Side-chain replacements in a minibinder against an acylphosphatase

The target is an acylphosphatase from Vagococcus sp.

Target sequence: MKGMTDMKIAMTASGKVQGVGFRYTIQLLATQMNITGIVKNQSSGDVYIEACGSKESVQAFIEKVRNSPSCFCRVDHLYLDTSKKIGDYATFSIIY

Starting minibinder sequence: ESYRERAIREMRRLKEKYGSEVGESYIRFIEELLDLSRDTKIEFLEEHRKIVTSERDKKFYDAIIEWVKEQ

Predicted starting complex, target first:
Amino acid sequence: MKGMTDMKIAMTASGKVQGVGFRYTIQLLATQMNITGIVKNQSSGDVYIEACGSKESVQAFIEKVRNSPSCFCRVDHLYLDTSKKIGDYATFSIIY
Amino acid sequence: ESYRERAIREMRRLKEKYGSEVGESYIRFIEELLDLSRDTKIEFLEEHRKIVTSERDKKFYDAIIEWVKEQ
Repeated sequence: MKGMTDMKIAMTASGKVQGVGFRYTIQLLATQMNITGIVKNQSSGDVYIEACGSKESVQAFIEKVRNSPSCFCRVDHLYLDTSKKIGDYATFSIIY
Repeated sequence: ESYRERAIREMRRLKEKYGSEVGESYIRFIEELLDLSRDTKIEFLEEHRKIVTSERDKKFYDAIIEWVKEQ
């Protein structure tokens, strides 16, 4: 049962994260870990992520993103924001 | 028929054939590979294969990789 015990967090990844399949890697990883949310490119060159799931799953997901989830990308910094109001998502989607 | 159209059709065929649970947006992934070499596409697909856990998904990636090698 998912609900009020889930963790929700926003993240902004900077580094070599656009044009390298990062959003698709994130979506695949999130789906395997039962994380819902979104990922999108920002005009700054960063990638924005909203992630929802169990506390344990979201914490593990954050660490996988922080450690650069493929050899094609390089996450130099991952800014976390727990104050942002995040809706409920049924899946994990790439937003264009 | 373009490479893009053939690739999308083949990926959908393989997803259905193996019952893969990989999301539909991944099929559009080929569009983002257009400028990559064959070897780089294969390496990227191999990296994604490492992320999936089910045998159905692994077989799907193996089949895509073989198809890319043949193009």

All structures and binding effects described here are computed, and none has been tested by experiment.

The first trial changes the binder's Phe44 to Trp in helix 3 and Tyr61 to Arg in helix 4, and is predicted to impair binding. Neither this variant nor the starting design can be placed reliably on the target, so contacts offer no explanation. The starting design remains the reference, the best design so far, on which the next trial builds.

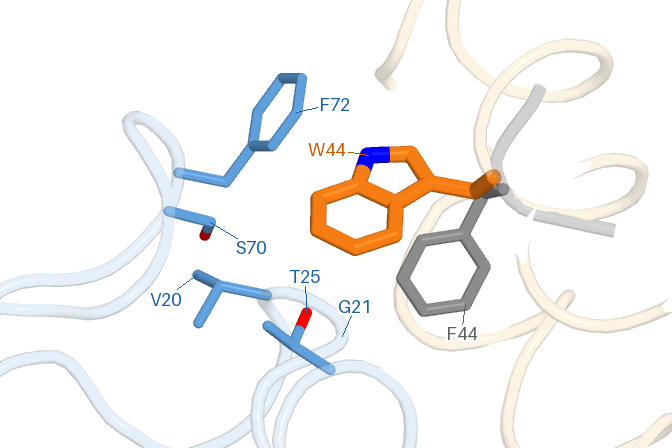
Phe44 to Trp near target Val20, Gly21 and Phe72, with the old binder laid onto the new pose, the old side chain gray, the new one orange and target residues blue. Here and below, any dashes link polar atoms that lie close in one sampled model; the description keeps to bonds found in a majority of the models.

Changing His48 to Thr, in binder helix 3, is also predicted to impair binding. A short, branched side chain replaces a ring, but the pose is still too uncertain to show what is lost. The reference stands.

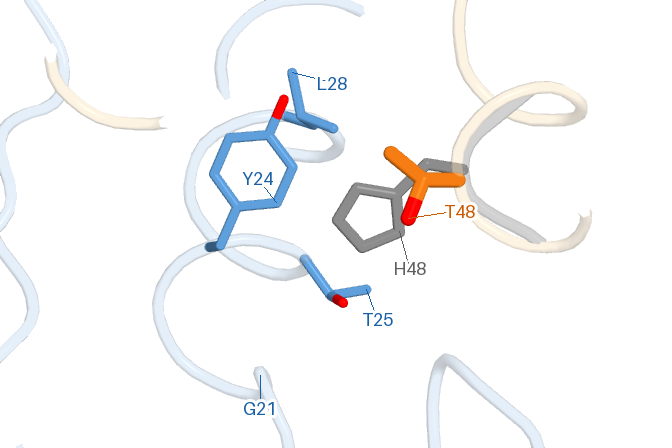
His48 to Thr, with target Tyr24, Thr25 and Leu28.

The third trial combines Glu32 to Phe in helix 2 with Phe44 to Asp, and the prediction is impaired binding. An acid and an aromatic ring effectively trade places, again without a dependable pose to interpret. Neither replacement is kept.

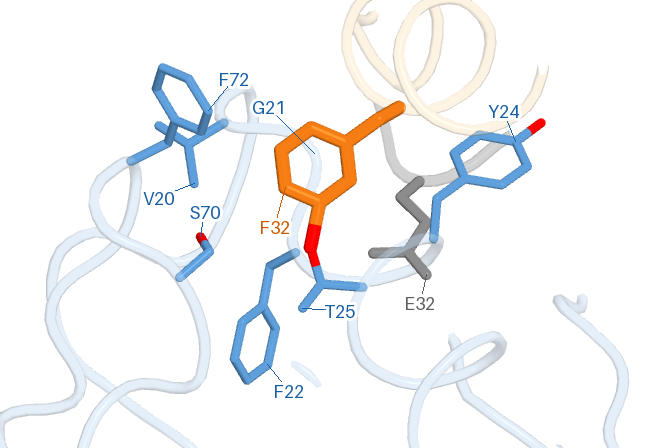
Glu32 to Phe near target Gly21 and Tyr24, with the old binder laid onto the new pose.

Ser25 to Asp, in helix 2, is predicted to improve binding. The binder now takes a well-defined position, with Asp25 against the target's Tyr24. Aspartate extends a little farther than serine and may suit the polar edge of that ring, although one contact hardly explains why the whole pose settles. This variant becomes the reference.

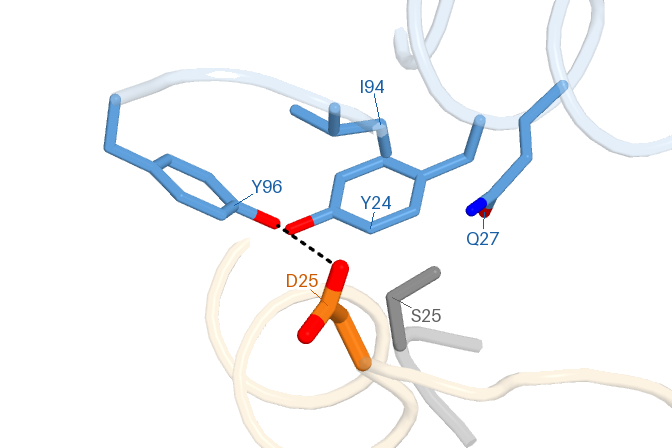
Ser25 to Asp, with target Tyr24, Gln27, Ile94 and Tyr96.

Glu32 to Arg, together with Val52 to Ala in the loop after helix 3, is predicted to impair binding severely. In the reference, Glu32 lies against target Tyr24 and Val52 against target Leu28; the variant has no reliable pose. Reversing a charge near the target's Arg23 could cause repulsion, and shortening the valine removes nonpolar surface. Either could be responsible, and both are dropped.

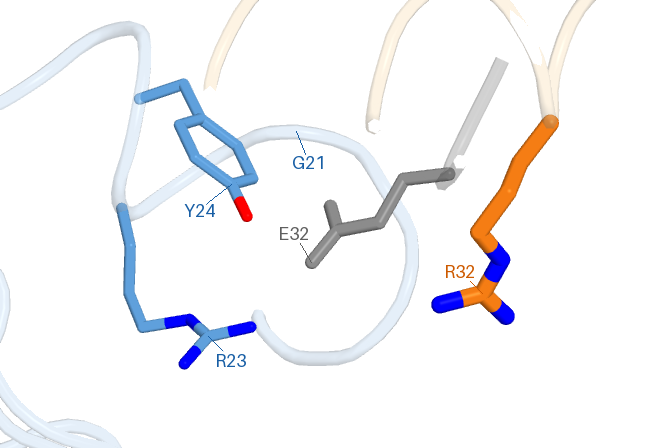
Glu32 to Arg, with target Gly21, Arg23 and Tyr24.

Two replacements in helix 3, Thr40 to Glu and Phe44 to Met, are together predicted to improve binding. Both positions keep their contact with the target's Phe72, while position 44 gives up target Val20 and the binder's Asp25 gains target Ile94. Flexible methionine and the methylene groups of glutamate may fit around the Phe72 ring more easily, but their contributions cannot be separated. Both enter the reference.

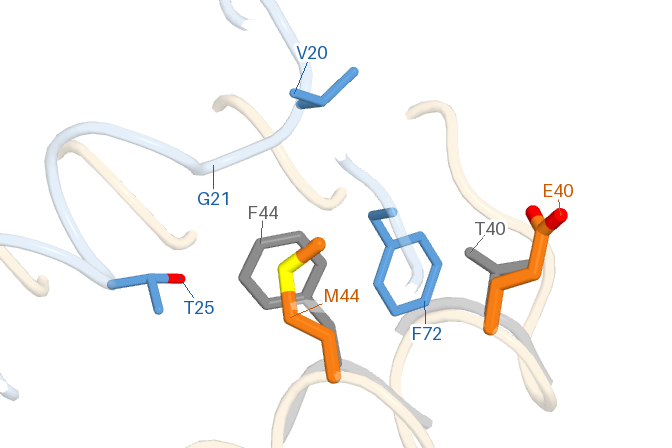
Phe44 to Met and Thr40 to Glu, with target Val20, Gly21, Thr25 and Phe72.

With Val52 to Leu, binding is predicted to be impaired. Valine only grazes target Leu28 and Gln32, whereas leucine rests against Leu28, and the binder's His48 gains contact with target Thr25. The added contacts do not explain the result, a reminder that more contact need not mean a better design. Val52 stays.

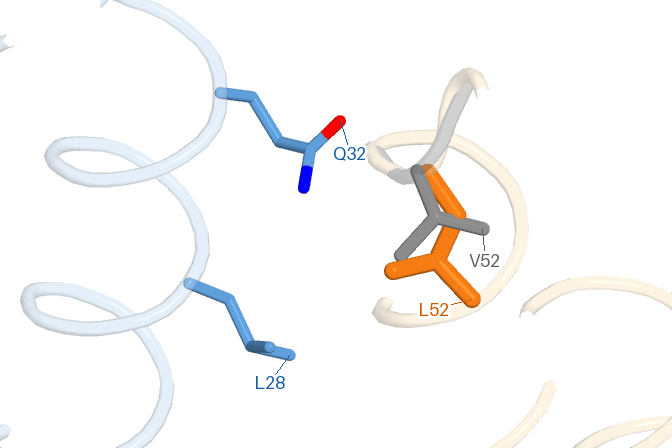
Val52 to Leu, with target Leu28 and Gln32.

The next trial pairs Tyr3 to Phe in helix 1 with Leu36 to Phe in the loop after helix 2, and is predicted to improve binding. Position 3 makes no lasting contact with the target in either form. Leu36 only brushes target Phe72, but Phe36 lies against both Val20 and Phe72 of the target. The binder's Glu32 also reaches target Gly19, and its His48 meets target Thr25. A broad ring bridging two hydrophobic residues is a plausible cause, though it is not tested alone. Both replacements are carried forward.

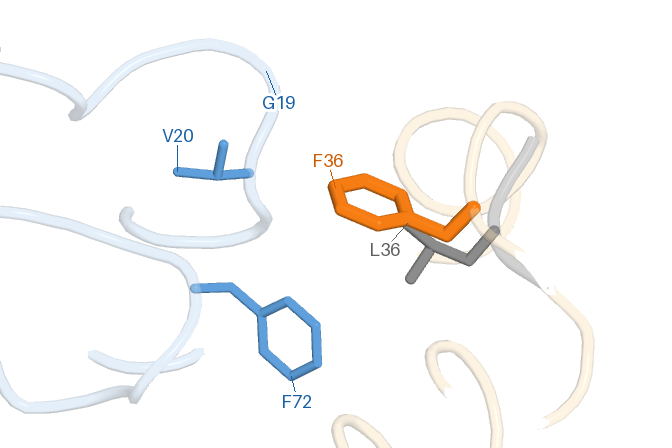
Leu36 to Phe, with target Gly19, Val20 and Phe72.

Leu33 to Ile in helix 2, combined with His48 to Ala, is predicted to impair binding greatly. Position 33 has no regular target contact before or after. His48 sits against target Tyr24, Thr25 and Leu28 and hydrogen-bonds to Thr25, while alanine only skims Tyr24 and Leu28. The binder's Asp25 gains contacts, but its Glu32 leaves target Tyr24, its Phe36 leaves target Phe72, and its Glu47 loses a hydrogen bond to target Ser70. The missing histidine ring is the likelier cause, though the pair cannot establish this. The reference is unchanged.

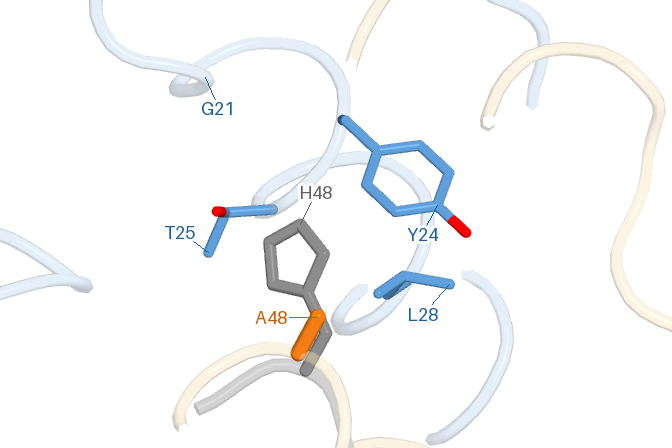
His48 to Ala, with target Gly21, Tyr24, Thr25 and Leu28.

A large predicted impairment of binding follows Asp25 to Met and Phe29 to Thr, both in helix 2. Methionine turns the light contacts of aspartate into firmer ones with target Tyr24 and Gln27 and adds Thr31. Threonine keeps target Tyr24 but loses Gly21, which Phe29 covers. Despite gains elsewhere, the binder's Arg28 loses target Tyr96 and the Glu47 bond to target Ser70 breaks. Glycine leaves room for a ring to approach the backbone, a space threonine may be too short to fill, but the methionine could share the blame. Neither is retained.

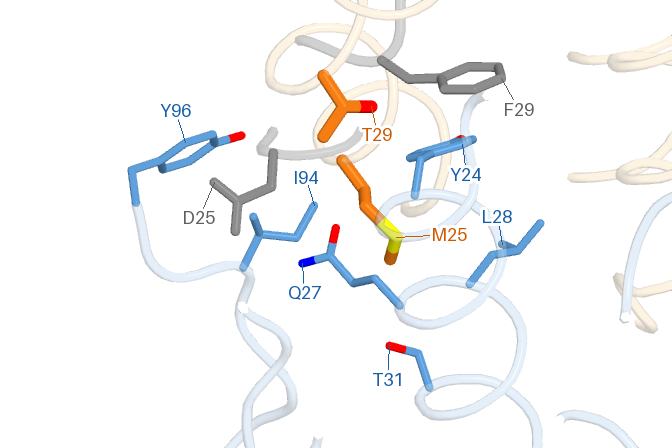
Asp25 to Met and Phe29 to Thr near target Tyr24, Gln27 and Thr31, with the old binder laid onto the new pose.

His48 to Ala on its own is predicted to impair binding strongly. The hydrogen bond to target Thr25 disappears, and only faint contact with target Tyr24 and Leu28 remains. The binder's Glu32 again leaves target Tyr24 and its Glu47 loses target Ser70 and Phe72, despite new contacts at its Asp25. This replacement is therefore enough for a large loss. Histidine probably suits the site because it offers both a flat surface and a polar nitrogen, a combination that alanine and the earlier threonine cannot match. His48 stays.

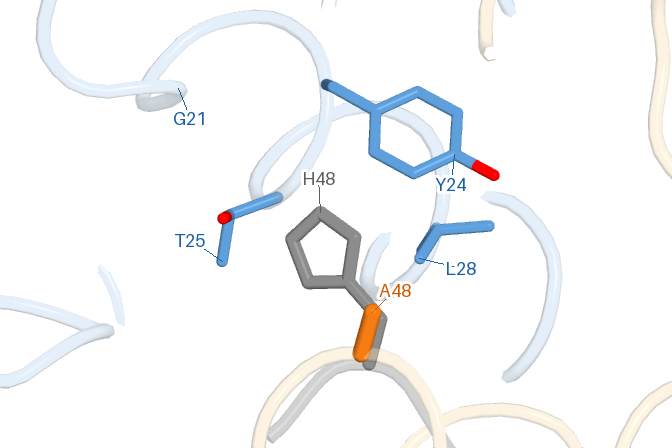
His48 to Ala beside target Tyr24, Thr25 and Leu28.

Ile42 to Val and Lys50 to Glu, both in helix 3, are predicted to improve binding. Neither position touches the target consistently, before or after, so contacts do not account for the gain. An effect on helix packing or overall charge is possible. The pair joins the reference.

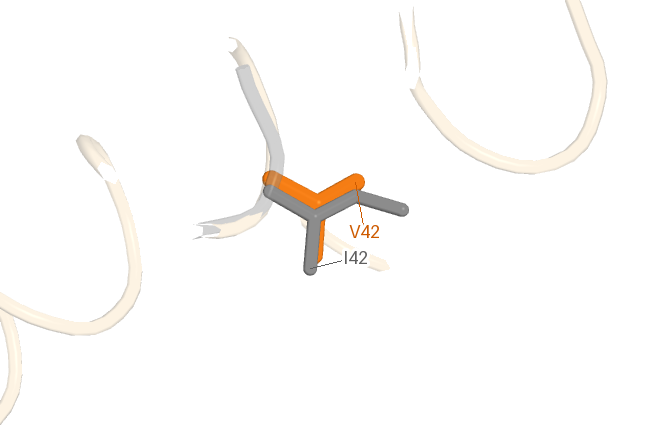
Ile42 to Val, with no target residue close enough to be drawn.

In this new background, His48 to Ala is again predicted to impair binding severely. The same packing and the bond to target Thr25 are lost, and the binder's Glu32 parts from target Tyr24. New hydrogen bonds form from binder Asp25, the Thr53 backbone and Tyr61 to target Gln27, Gln32 and Tyr24, respectively, but apparently cannot compensate. The histidine is kept.

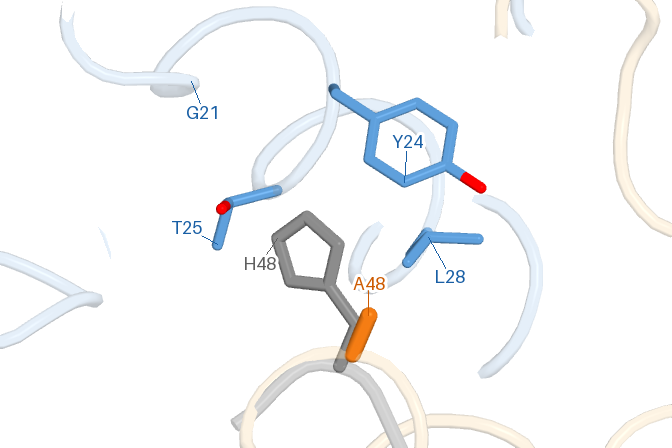
His48 to Ala, shown with target Gly21, Tyr24, Thr25 and Leu28.

For Lys15 to Leu, in helix 1, the prediction is improved binding. Neither side chain engages the target, although the binder's Arg28 gains contact with target Tyr24. The effect appears indirect, perhaps through the packing of the binder's own helices. Leu15 is adopted into the reference.

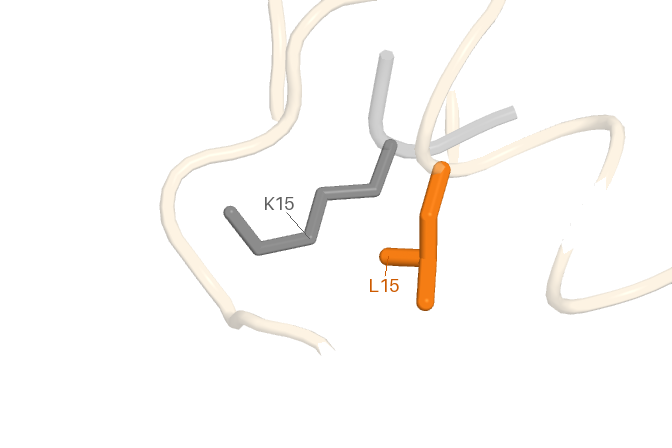
Lys15 to Leu, with no target residue within drawing range.

Phe36 to Met with Met44 to Pro is predicted to impair binding drastically. In the reference, both residues touch target Phe72 and Phe36 also touches target Val20; the variant can no longer be positioned with confidence. Proline lacks the amide hydrogen needed within a helix and may distort helix 3, while methionine lacks the ring's broad face. The two effects are not separated, and both replacements are discarded.

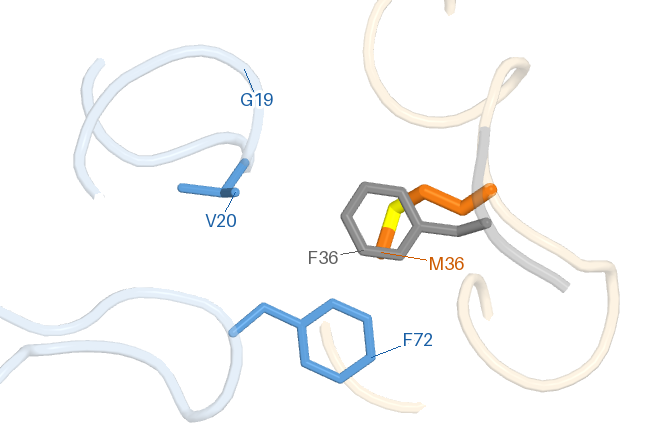
Phe36 to Met, with target Gly19, Val20 and Phe72.

Arg28 to Phe in helix 2 and Ile51 to Leu in helix 3 are predicted to leave binding essentially unchanged. Phenylalanine makes lighter contact than arginine with target Tyr24 and Tyr96, while leucine preserves the contacts with target Leu28 and Leu29, as might be expected of a similar hydrophobe. The binder's Thr53 loses its hydrogen bond to target Gln32. The reference is retained.

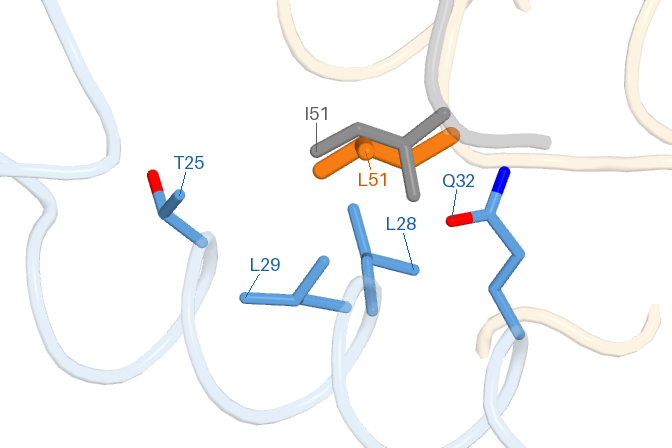
Ile51 to Leu, with target Thr25, Leu28, Leu29 and Gln32.

The best design overall is the reference reached with Lys15 to Leu, which also carries Phe3, Asp25, Phe36, Glu40, Val42, Met44 and Glu50. It has a confidently modeled interface and is predicted to bind far better than the starting design.

Final sequence: ESFRERAIREMRRLLEKYGSEVGEDYIRFIEELLDFSRDEKVEMLEEHREIVTSERDKKFYDAIIEWVKEQ

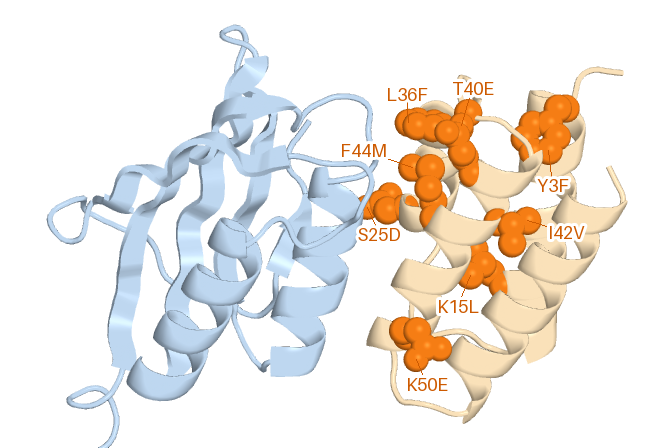
The final complex, with the target pale blue, the binder pale orange and side chains that differ from the start as orange spheres.

Against this target, the predictions favor covering the helix that bears Tyr24, Thr25 and Leu28, together with the neighboring loops. The best-supported requirement is histidine at binder position 48, which lies against all three and hydrogen-bonds to Thr25. The binder's aromatic Tyr26 and Phe29 and its long Arg28 surround target Tyr24, and aspartate is preferred to serine at position 25. Position 32 appears to suit an acid: in the final model, Glu32 forms a salt bridge with target Arg23 and hydrogen-bonds to the backbone of target Val20 and Gly21.

Target Phe72 is met by an aromatic ring at binder position 36 and by flexible side chains at Glu40, Glu43, Met44 and Glu47, the last also hydrogen-bonding to target Ser70 and the Cys71 backbone. A branched hydrophobe at binder position 51 covers target Leu28 and Leu29, and the polar Thr53 bonds to target Gln32. The predictions disfavor a small residue at binder position 48 and leucine in place of Val52. On the weaker evidence of paired replacements, they also argue against removing the acid at 32, losing the rings at 29 and 36, or putting proline into helix 3.